The target is a bacterial protein of the EsaB/YukD family, or possibly one domain of it, and the binder is a 125-residue nanobody. The site spans a β-strand and a neighboring helix, with hydrophobic side chains between them and charged ones nearby.

Target sequence: MMDKETAIVEFEMVKKKLCVDIEVPINISADELVKSLNIAYSLGIETANPRNCFIQAENPIALLKGNRLLKDFGIHNGSILRYTK

Starting nanobody: DVQLVESGGGLVQPGGSLRLSCAASGRTSGLIVMGWFRQAPGKAREFVVAIKYNGSTKDAVSLEGRFTISRDNAKNTVYLQINSLRPEDTAVYYCASARPFSISLSEDESDYAYWGQGTLVTVSS

Structure prediction before any mutation:
């Protein structure tokens, strides 16, 4: 049974010069978030290689990768997700 | 990417009920807003109802609450329960999903990025 909780976060794509507000389920893993954003925004991440499968976070500062849930990283309303490549 | 497949349409009698399903597959974790539209013969496609990942909903006011949406996030499926069916409910019903991670429940079909093939509901007169 999945938790229905979400967070409203900013997603900054630095090289695209694009910053959008998005709503993300916080009971999903960082890997799942990265893969979903990669497709949704055509980031060009080679997600089969785990060394490339991450996104930076602020508020709190974290590197979102792996199987930990977004809520376990502390992601909440007002967090910032940043893709710098 | 994302595929939406509707099912459950068919021929029903006036006053009856019908439950439509929409199964999402592919990269489904970003499907925050999903909804139903319909298109009756000779008419423009119109909004019916939408639901967010957290269960919040928005209904078309003109449909008088006869259309209830629900979702099972574990199965990546949304449902449309149609009660007290009338002949004017005859239409192709389309499942749709907003752009991944979209914030808002929108009645505007141009805000929806993924669409199913539609399922026909016919209410006999």
């Amino acid at each position: 049974m999945m938790d229905k909780e979400t967070a409203i976060v900013e997603f900054e794509m630095v090289k695209k010069k694009l910053c959008v507000d998005i709503e993300v389920p916080i009971n999903i893993s960082a890997d799942e978030l990265v893969k979903s954003l990669n497709i949704a925004y055509s980031l060009g991440i080679e997600t089969a290689n785990p060394r490339n499968c991450f996104i930076q976070a602020e508020n709190p500062i974290a590197l979102l990768k792996g199987n930990r849930l977004l809520k376990d990283f502390g992601i909440h309303n007002g967090s910032i997700l940043r893709y710098t490549k | 990417d994302v595929q939406l497949v509707e099912s459950g349409g068919g021929l029903v009698q006036p006053g009856g009920s019908l439950r439509l399903s929409c199964a999402a597959s592919g990269r489904t974790s970003g499907l925050i807003v999903m909804g139903w539209f319909r298109q009756a013969p000779g008419k423009a496609r119109e909004f019916v109802v939408a639901i967010k990942y957290n269960g919040s909903t928005k209904d078309a006011v003109s449909l008088e609450g006869r259309f209830t949406i629900s979702r099972d996030n574990a199965k990546n499926t949304v449902y449309l329960q149609i009660n007290s069916l009338r002949p004017e409910d005859t239409a192709v019903y389309y499942c749709a999903s907003a752009r991944p991670f979209s914030i808002s429940l929108s009645e505007d079909e141009s805000d929806y990025a993924y669409w199913g093939q539609g399922t026909l509901v016919t209410v006999s007169s």

Numbering runs sequentially along each chain, without an antibody scheme. Every structure and binding outcome here is computed, not measured. Substitutions are always in the nanobody, and each mutant is compared with the parent sequence, the best design so far.

The first mutant is Lys52→His/Phe101→Leu. Lys52, in CDR2, forms a salt bridge with target Glu23. Phe101, in CDR3, lies against target Ile22, Glu23, Val24, Leu33, Ser36 and Leu37, and shares a backbone hydrogen bond with Glu23. The result is a large predicted loss, with no reliable binding geometry. Histidine is shorter and mostly uncharged, and leucine is smaller than the ring it replaces, so either could be responsible.

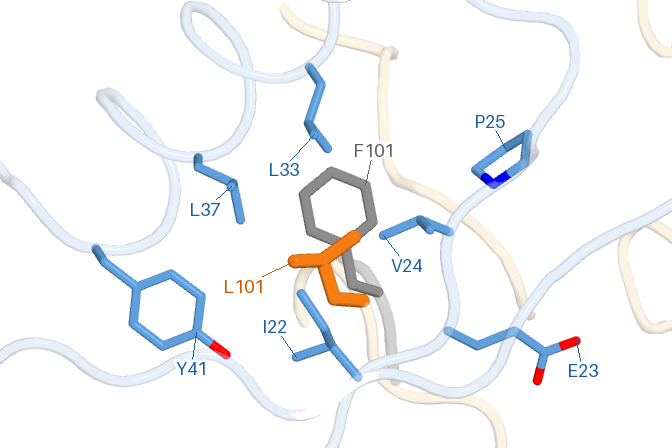
Phe101→Leu overlaid on the parent's pose near target Ile22, Val24, Leu33 and Leu37, with the old side chain gray, the new one orange and target residues blue. Here and below, any dashes link polar atoms that lie close in one sampled model; the text counts only contacts that most of the models share.

In Ile32→Leu/Tyr53→Met, the original Ile32 of CDR1 touches target Glu23 and Pro25, while Tyr53 of CDR2 covers target Lys4, Thr6 and Pro25. This mutant ranks far worse and cannot be placed confidently. Both new residues are hydrophobic, so shape may matter around Pro25, though the two effects cannot be separated.

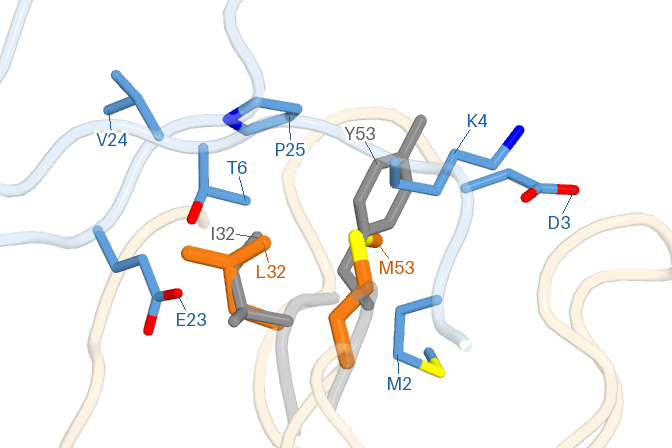
Ile32→Leu/Tyr53→Met with target Lys4, Thr6, Glu23 and Pro25.

Arg27→Leu replaces a CDR1 residue that makes a salt bridge with target Glu32 and rests along Lys35, Ser36 and Ile39 of the helix. The predicted gain is large, and this becomes the parent sequence. Leu27 keeps the packing, although the salt bridge goes, as does a hydrogen bond from nanobody Ser29 to target Ser36. Leucine probably suits Ile39 and the aliphatic stem of Lys35 without bringing a positive charge near that lysine. An exposed salt bridge can be worth less than it looks.

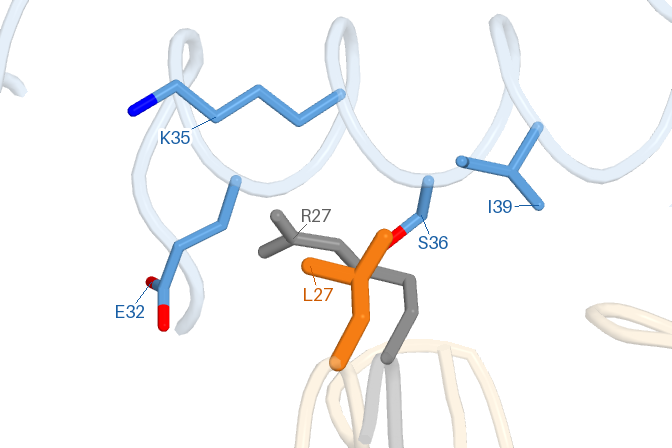
Arg27→Leu with target Glu32, Lys35, Ser36 and Ile39.

Tyr53→Ser/Ile103→Ala changes the ring over target Lys4, Thr6 and Pro25, along with a CDR3 residue that in this parent touches target Ile8, Asp21, Ile22 and Glu23. The pair is computed to be strongly unfavorable. Ser53 makes no consistent contact, and Ala103 reaches only Glu23. Nanobody Ser29 also loses target Ile28, and Ile32 loses Glu23. Shrinking both side chains likely removes too much buried surface.

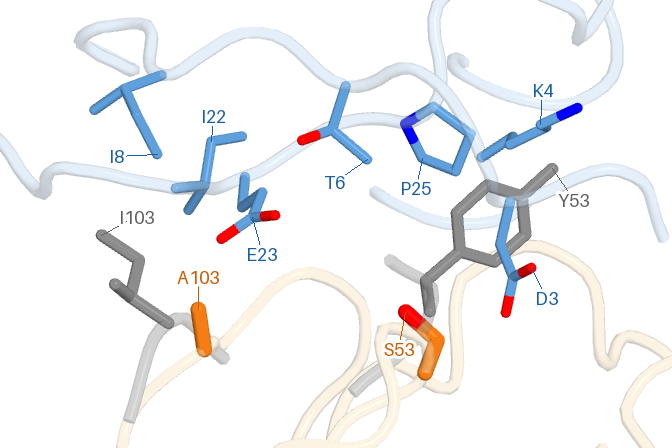
Tyr53→Ser/Ile103→Ala with target Thr6, Ile8, Ile22, Glu23 and Pro25.

Tyr53→Phe/Ile103→Phe alters the same positions, which face target Lys4, Thr6 and Pro25 and the strand surface around Ile8 and Ile22. It ranks better and is carried forward as the parent sequence. Phe53 keeps Thr6 and Pro25 but not Lys4, and Phe103 has the same partners as the isoleucine. A broader side chain at 103 may cover the strands more fully, and the hydroxyl at 53 appears dispensable, but neither substitution can be credited alone.

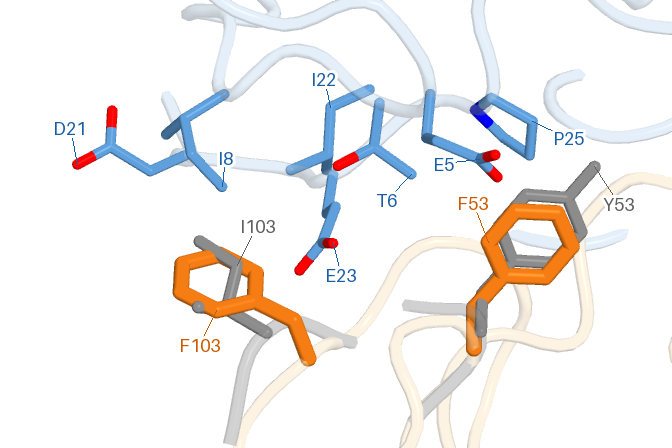
Tyr53→Phe/Ile103→Phe with target Thr6, Ile8, Asp21, Ile22, Glu23 and Pro25.

Phe101→Leu is next tested by itself. The ring now touches target Pro25 and Ile28 as well as its earlier partners on the strand and helix. By the model, the mutant is much less likely to bind. Leu101 retains the backbone hydrogen bond and contact with Ile22, Val24, Ser36 and Leu37, but no longer packs against Glu23, Pro25, Ile28 or Leu33. It seems too small to fill the space between strand and helix.

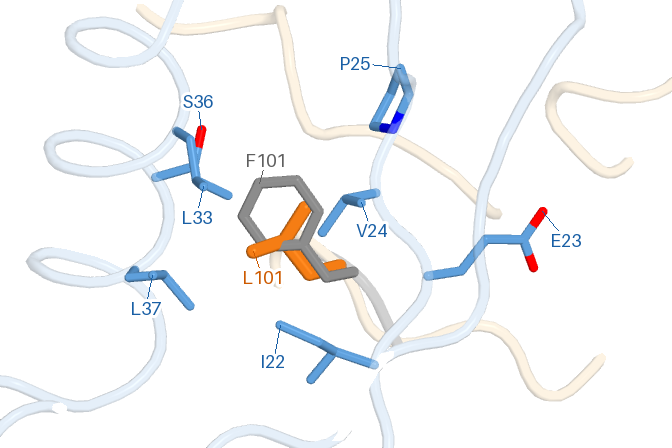
Phe101→Leu with target Ile22, Val24, Pro25, Leu33, Ser36 and Leu37.

Ser29→Asn/Lys52→Phe involves the CDR1 serine that touches target Ile28 and hydrogen-bonds to Glu32, plus the lysine paired with target Glu23. The combination is predicted to be strongly deleterious, and no dependable complex emerges. Phenylalanine cannot make a salt bridge, and asparagine may crowd the helix, though their shares of the loss are unknown.

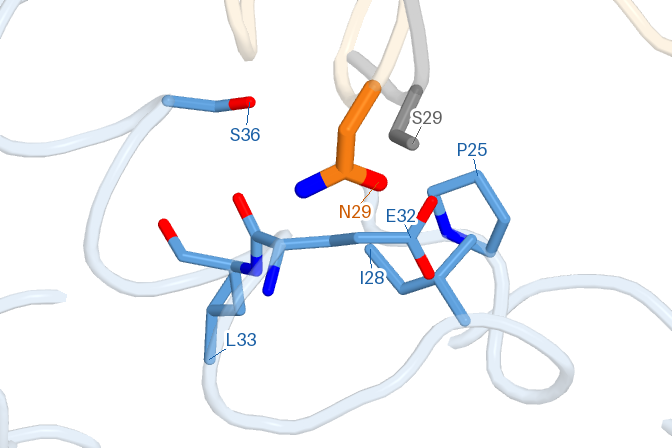
Ser29→Asn overlaid on the parent's pose near target Ile28, Glu32 and Ser36.

Lys52→Pro changes only the salt-bridge partner of target Glu23. It ranks far worse. Pro52 has no stable contact with the target, the nanobody shifts position, and its Leu27 loses target Ile39. The missing charge is a likely cause, although proline could also distort CDR2.

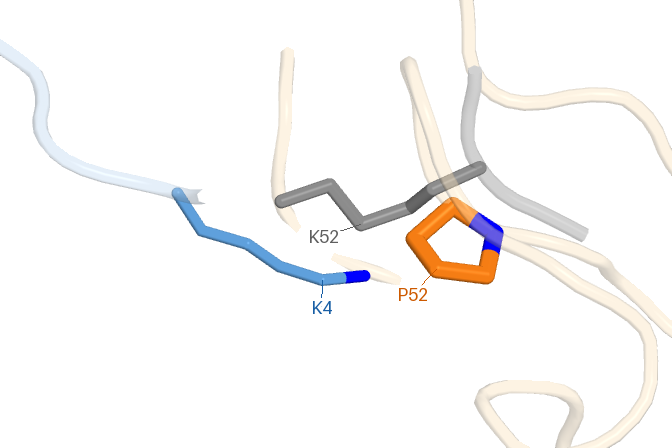
Lys52→Pro with the parent nanobody overlaid on the mutant's pose, and target Lys4 shown.

In Gly30→Ala/Phe53→Glu, the CDR1 glycine only grazes target Ser36, and the phenylalanine sits on target Thr6 and Pro25. A large loss is predicted, and the binding mode is left uncertain. Glutamate puts a negative charge on a largely nonpolar patch near target Glu23, while alanine may restrict the loop. Either would be a plausible cause.

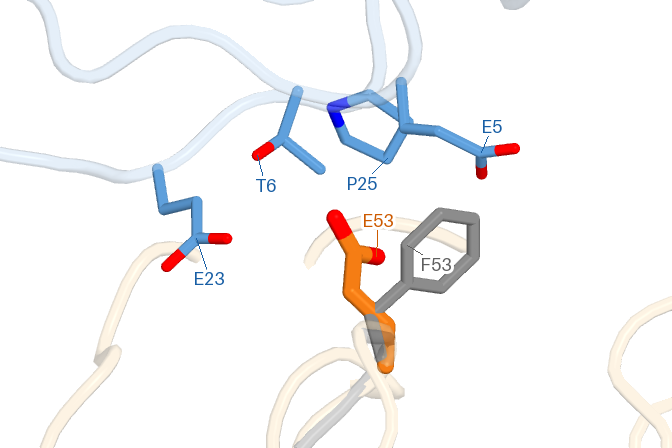
Phe53→Glu overlaid on the parent's pose near target Glu5, Thr6, Glu23 and Pro25.

Leu27→Phe/Ser29→Asp modifies the contacts along the target helix, where Leu27 meets Lys35 and Ile39, and Ser29 meets Ile28 and Glu32. This is computed to be highly unfavorable. Phe27 touches only Ile39. Asp29 stays against Ile28 and Glu32, but the hydrogen bond gives way to two neighboring negative charges. Repulsion probably contributes, and the ring may also fit poorly.

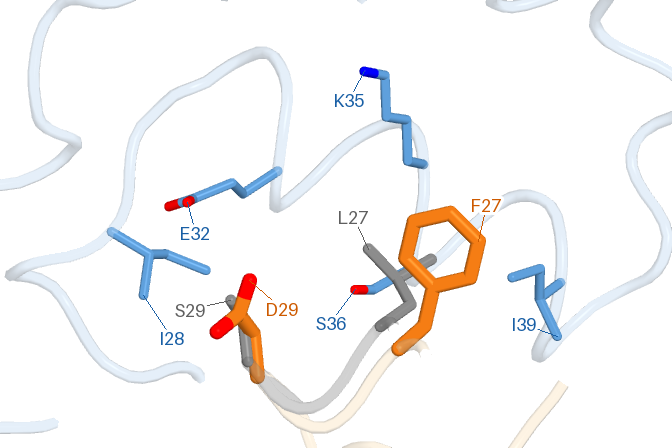
Leu27→Phe/Ser29→Asp with target Ile28, Glu32, Lys35 and Ile39.

Ile32→Lys/Phe101→Asn replaces the isoleucine on target Glu23 and Pro25 and the ring between strand and helix. The mutant ranks much worse, with no trustworthy placement. A small polar residue is presumably a poor match for target Val24, Leu33 and Leu37. Since even leucine at 101 gives a large predicted loss, this says little about Lys32.

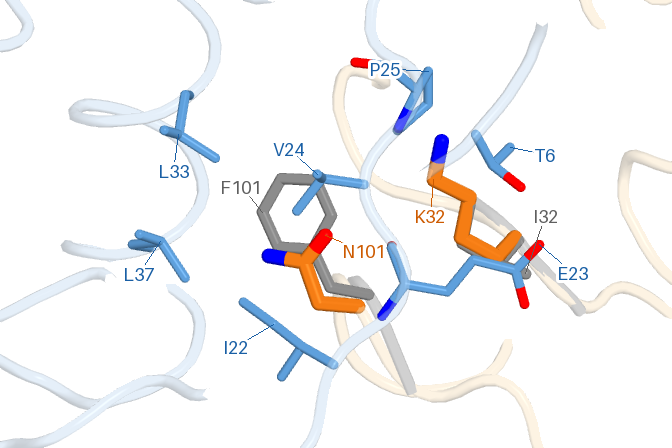
Ile32→Lys/Phe101→Asn overlaid on the parent's pose near target Glu23, Val24, Pro25, Leu33 and Leu37.

Phe101→Ile puts a β-branched side chain in place of the ring that spans target Ile22, Val24, Leu33 and Leu37. The model finds it far less likely to bind and settles on no convincing arrangement. Together with the leucine result, this suggests that the pocket needs the size and flat shape of a ring as well as hydrophobicity.

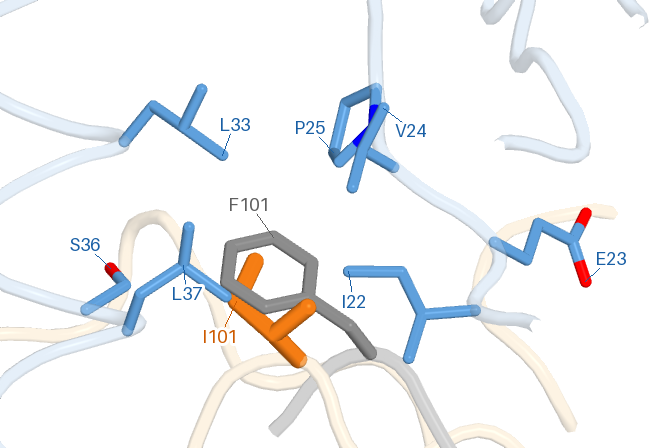
Phe101→Ile with target Ile22, Val24, Leu33 and Leu37.

Leu27→Arg/Phe103→Val restores the starting residue where leucine meets target Lys35 and Ile39, and changes the ring over target Ile8, Asp21, Ile22 and Glu23. The outcome is a predicted loss. Arg27 regains its salt bridge with Glu32, and nanobody Ser29 again hydrogen-bonds to Ser36. However, Val103 reaches only Ile22 and Glu23, and nanobody Phe101 loses Pro25. The earlier preference for Leu27 and the reduced coverage at 103 may both contribute.

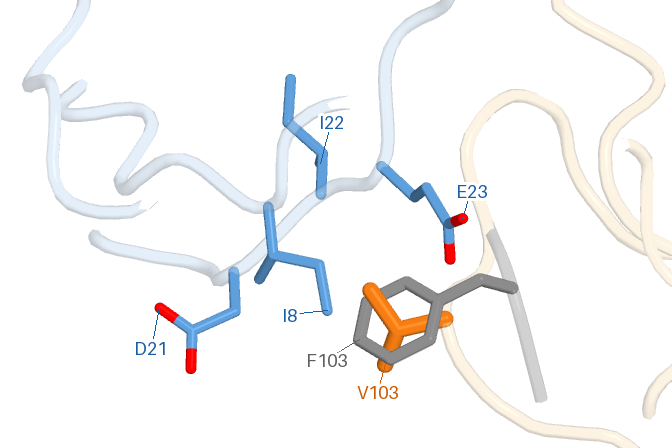
Phe103→Val with target Ile8, Asp21, Ile22 and Glu23.

Pro100→Lys changes the CDR3 residue resting on target Ala40. It is predicted to be deleterious. Lys100 leaves Ala40 to touch and hydrogen-bond to target Ser36, which also gains a backbone hydrogen bond with nanobody Ser29. These bonds apparently do not make up for the proline, which supplies nonpolar contact and may hold the loop in shape next to Phe101.

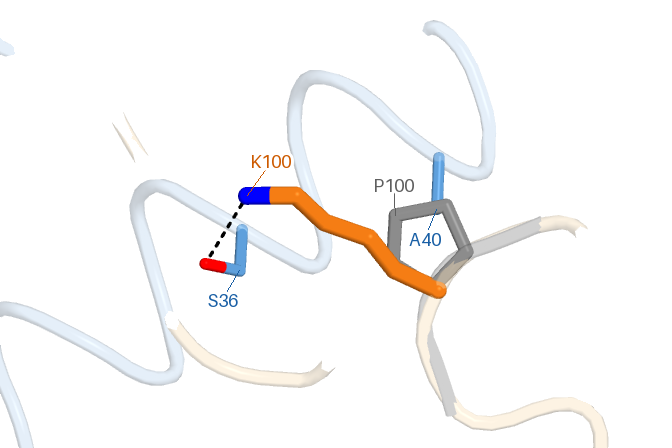
Pro100→Lys with target Ser36 and Ala40.

Arg99→Asn affects a CDR3 residue that, in the current parent, lies against target Tyr41. This mutant ranks worse. Asn99 makes no lasting contact, and nanobody Phe101 loses its packing against target Glu23 and Pro25. Arginine's long, flat-ended side chain suits an aromatic neighbor and may help seat the loop, whereas asparagine is probably too short.

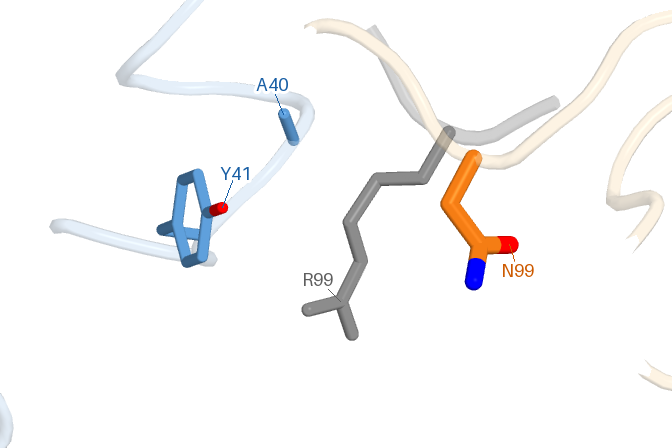
Arg99→Asn with target Ala40 and Tyr41.

Gly30→Asn adds a side chain where the nanobody just brushes target Ser36. The predicted loss is large. Asn30 does pack against Ser36, and framework Asn73 picks up target Met2, but Leu27 loses target Lys35, Ser29 loses Ile28, and Phe101 loses Pro25. Glycine may allow a close approach or a loop conformation that a side chain disrupts, which would also fit the alanine-containing mutant.

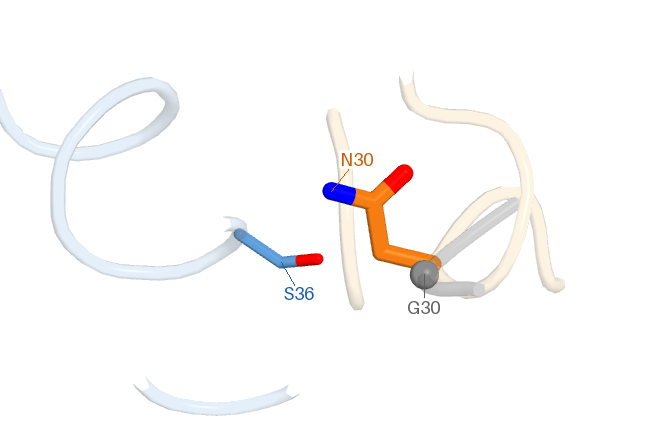
Gly30→Asn with target Ser36.

Lys52→Tyr exchanges the lysine paired with target Glu23 for a ring bearing a hydroxyl. The substitution is computed to be very unfavorable. Tyr52 touches Glu23 and hydrogen-bonds to it, while nanobody Ile32 loses its contact with that residue. A neutral hydrogen bond seems unable to replace the charge pair, consistent with every other mutant at 52.

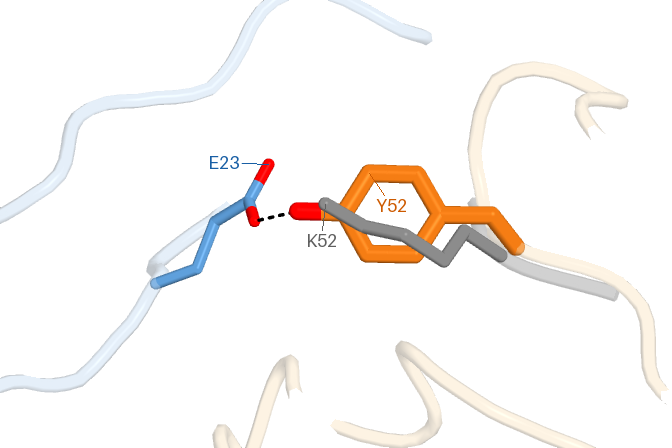
Lys52→Tyr with target Glu23.

The best design overall carries Arg27→Leu/Tyr53→Phe/Ile103→Phe. It ranks far better than the starting nanobody, and its interface is predicted with confidence.

Final sequence: DVQLVESGGGLVQPGGSLRLSCAASGLTSGLIVMGWFRQAPGKAREFVVAIKFNGSTKDAVSLEGRFTISRDNAKNTVYLQINSLRPEDTAVYYCASARPFSFSLSEDESDYAYWGQGTLVTVSS

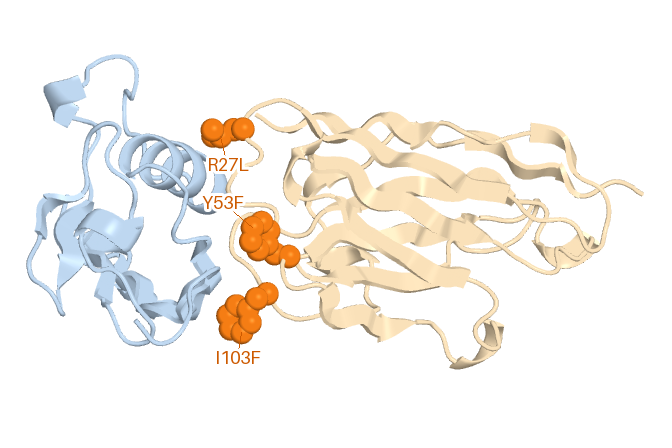
The whole final complex, with the target pale blue, the nanobody pale orange and the side chains that differ from the start as orange spheres.

For this target, the predictions favor an interface built around nanobody Phe101, with its ring between strand and helix and its backbone bonded to target Glu23. They also favor a positive Lys52 paired with that glutamate. Along the helix, they prefer aliphatic Leu27 against target Lys35 and Ile39, even at the cost of a salt bridge, and an unsubstituted Gly30. In CDR3, Arg99 on target Tyr41 and Pro100 on Ala40 both do better than the replacements tried.

Other preferences rest on paired substitutions and are less certain. These are an aromatic ring at nanobody position 53 over target Thr6 and Pro25, a large hydrophobic residue at 103 over Ile8 and Ile22, a small hydrogen-bond donor at 29 beside Glu32, and isoleucine at 32 against Pro25.

The predictions argue against smaller or polar residues at 101, removing the charge at 52 and adding bulk at 30. More tentatively, they disfavor acidic residues at 29 or 53 and short side chains at 53 or 103. An extra hydrogen bond is not a good reason to give up existing packing on this surface.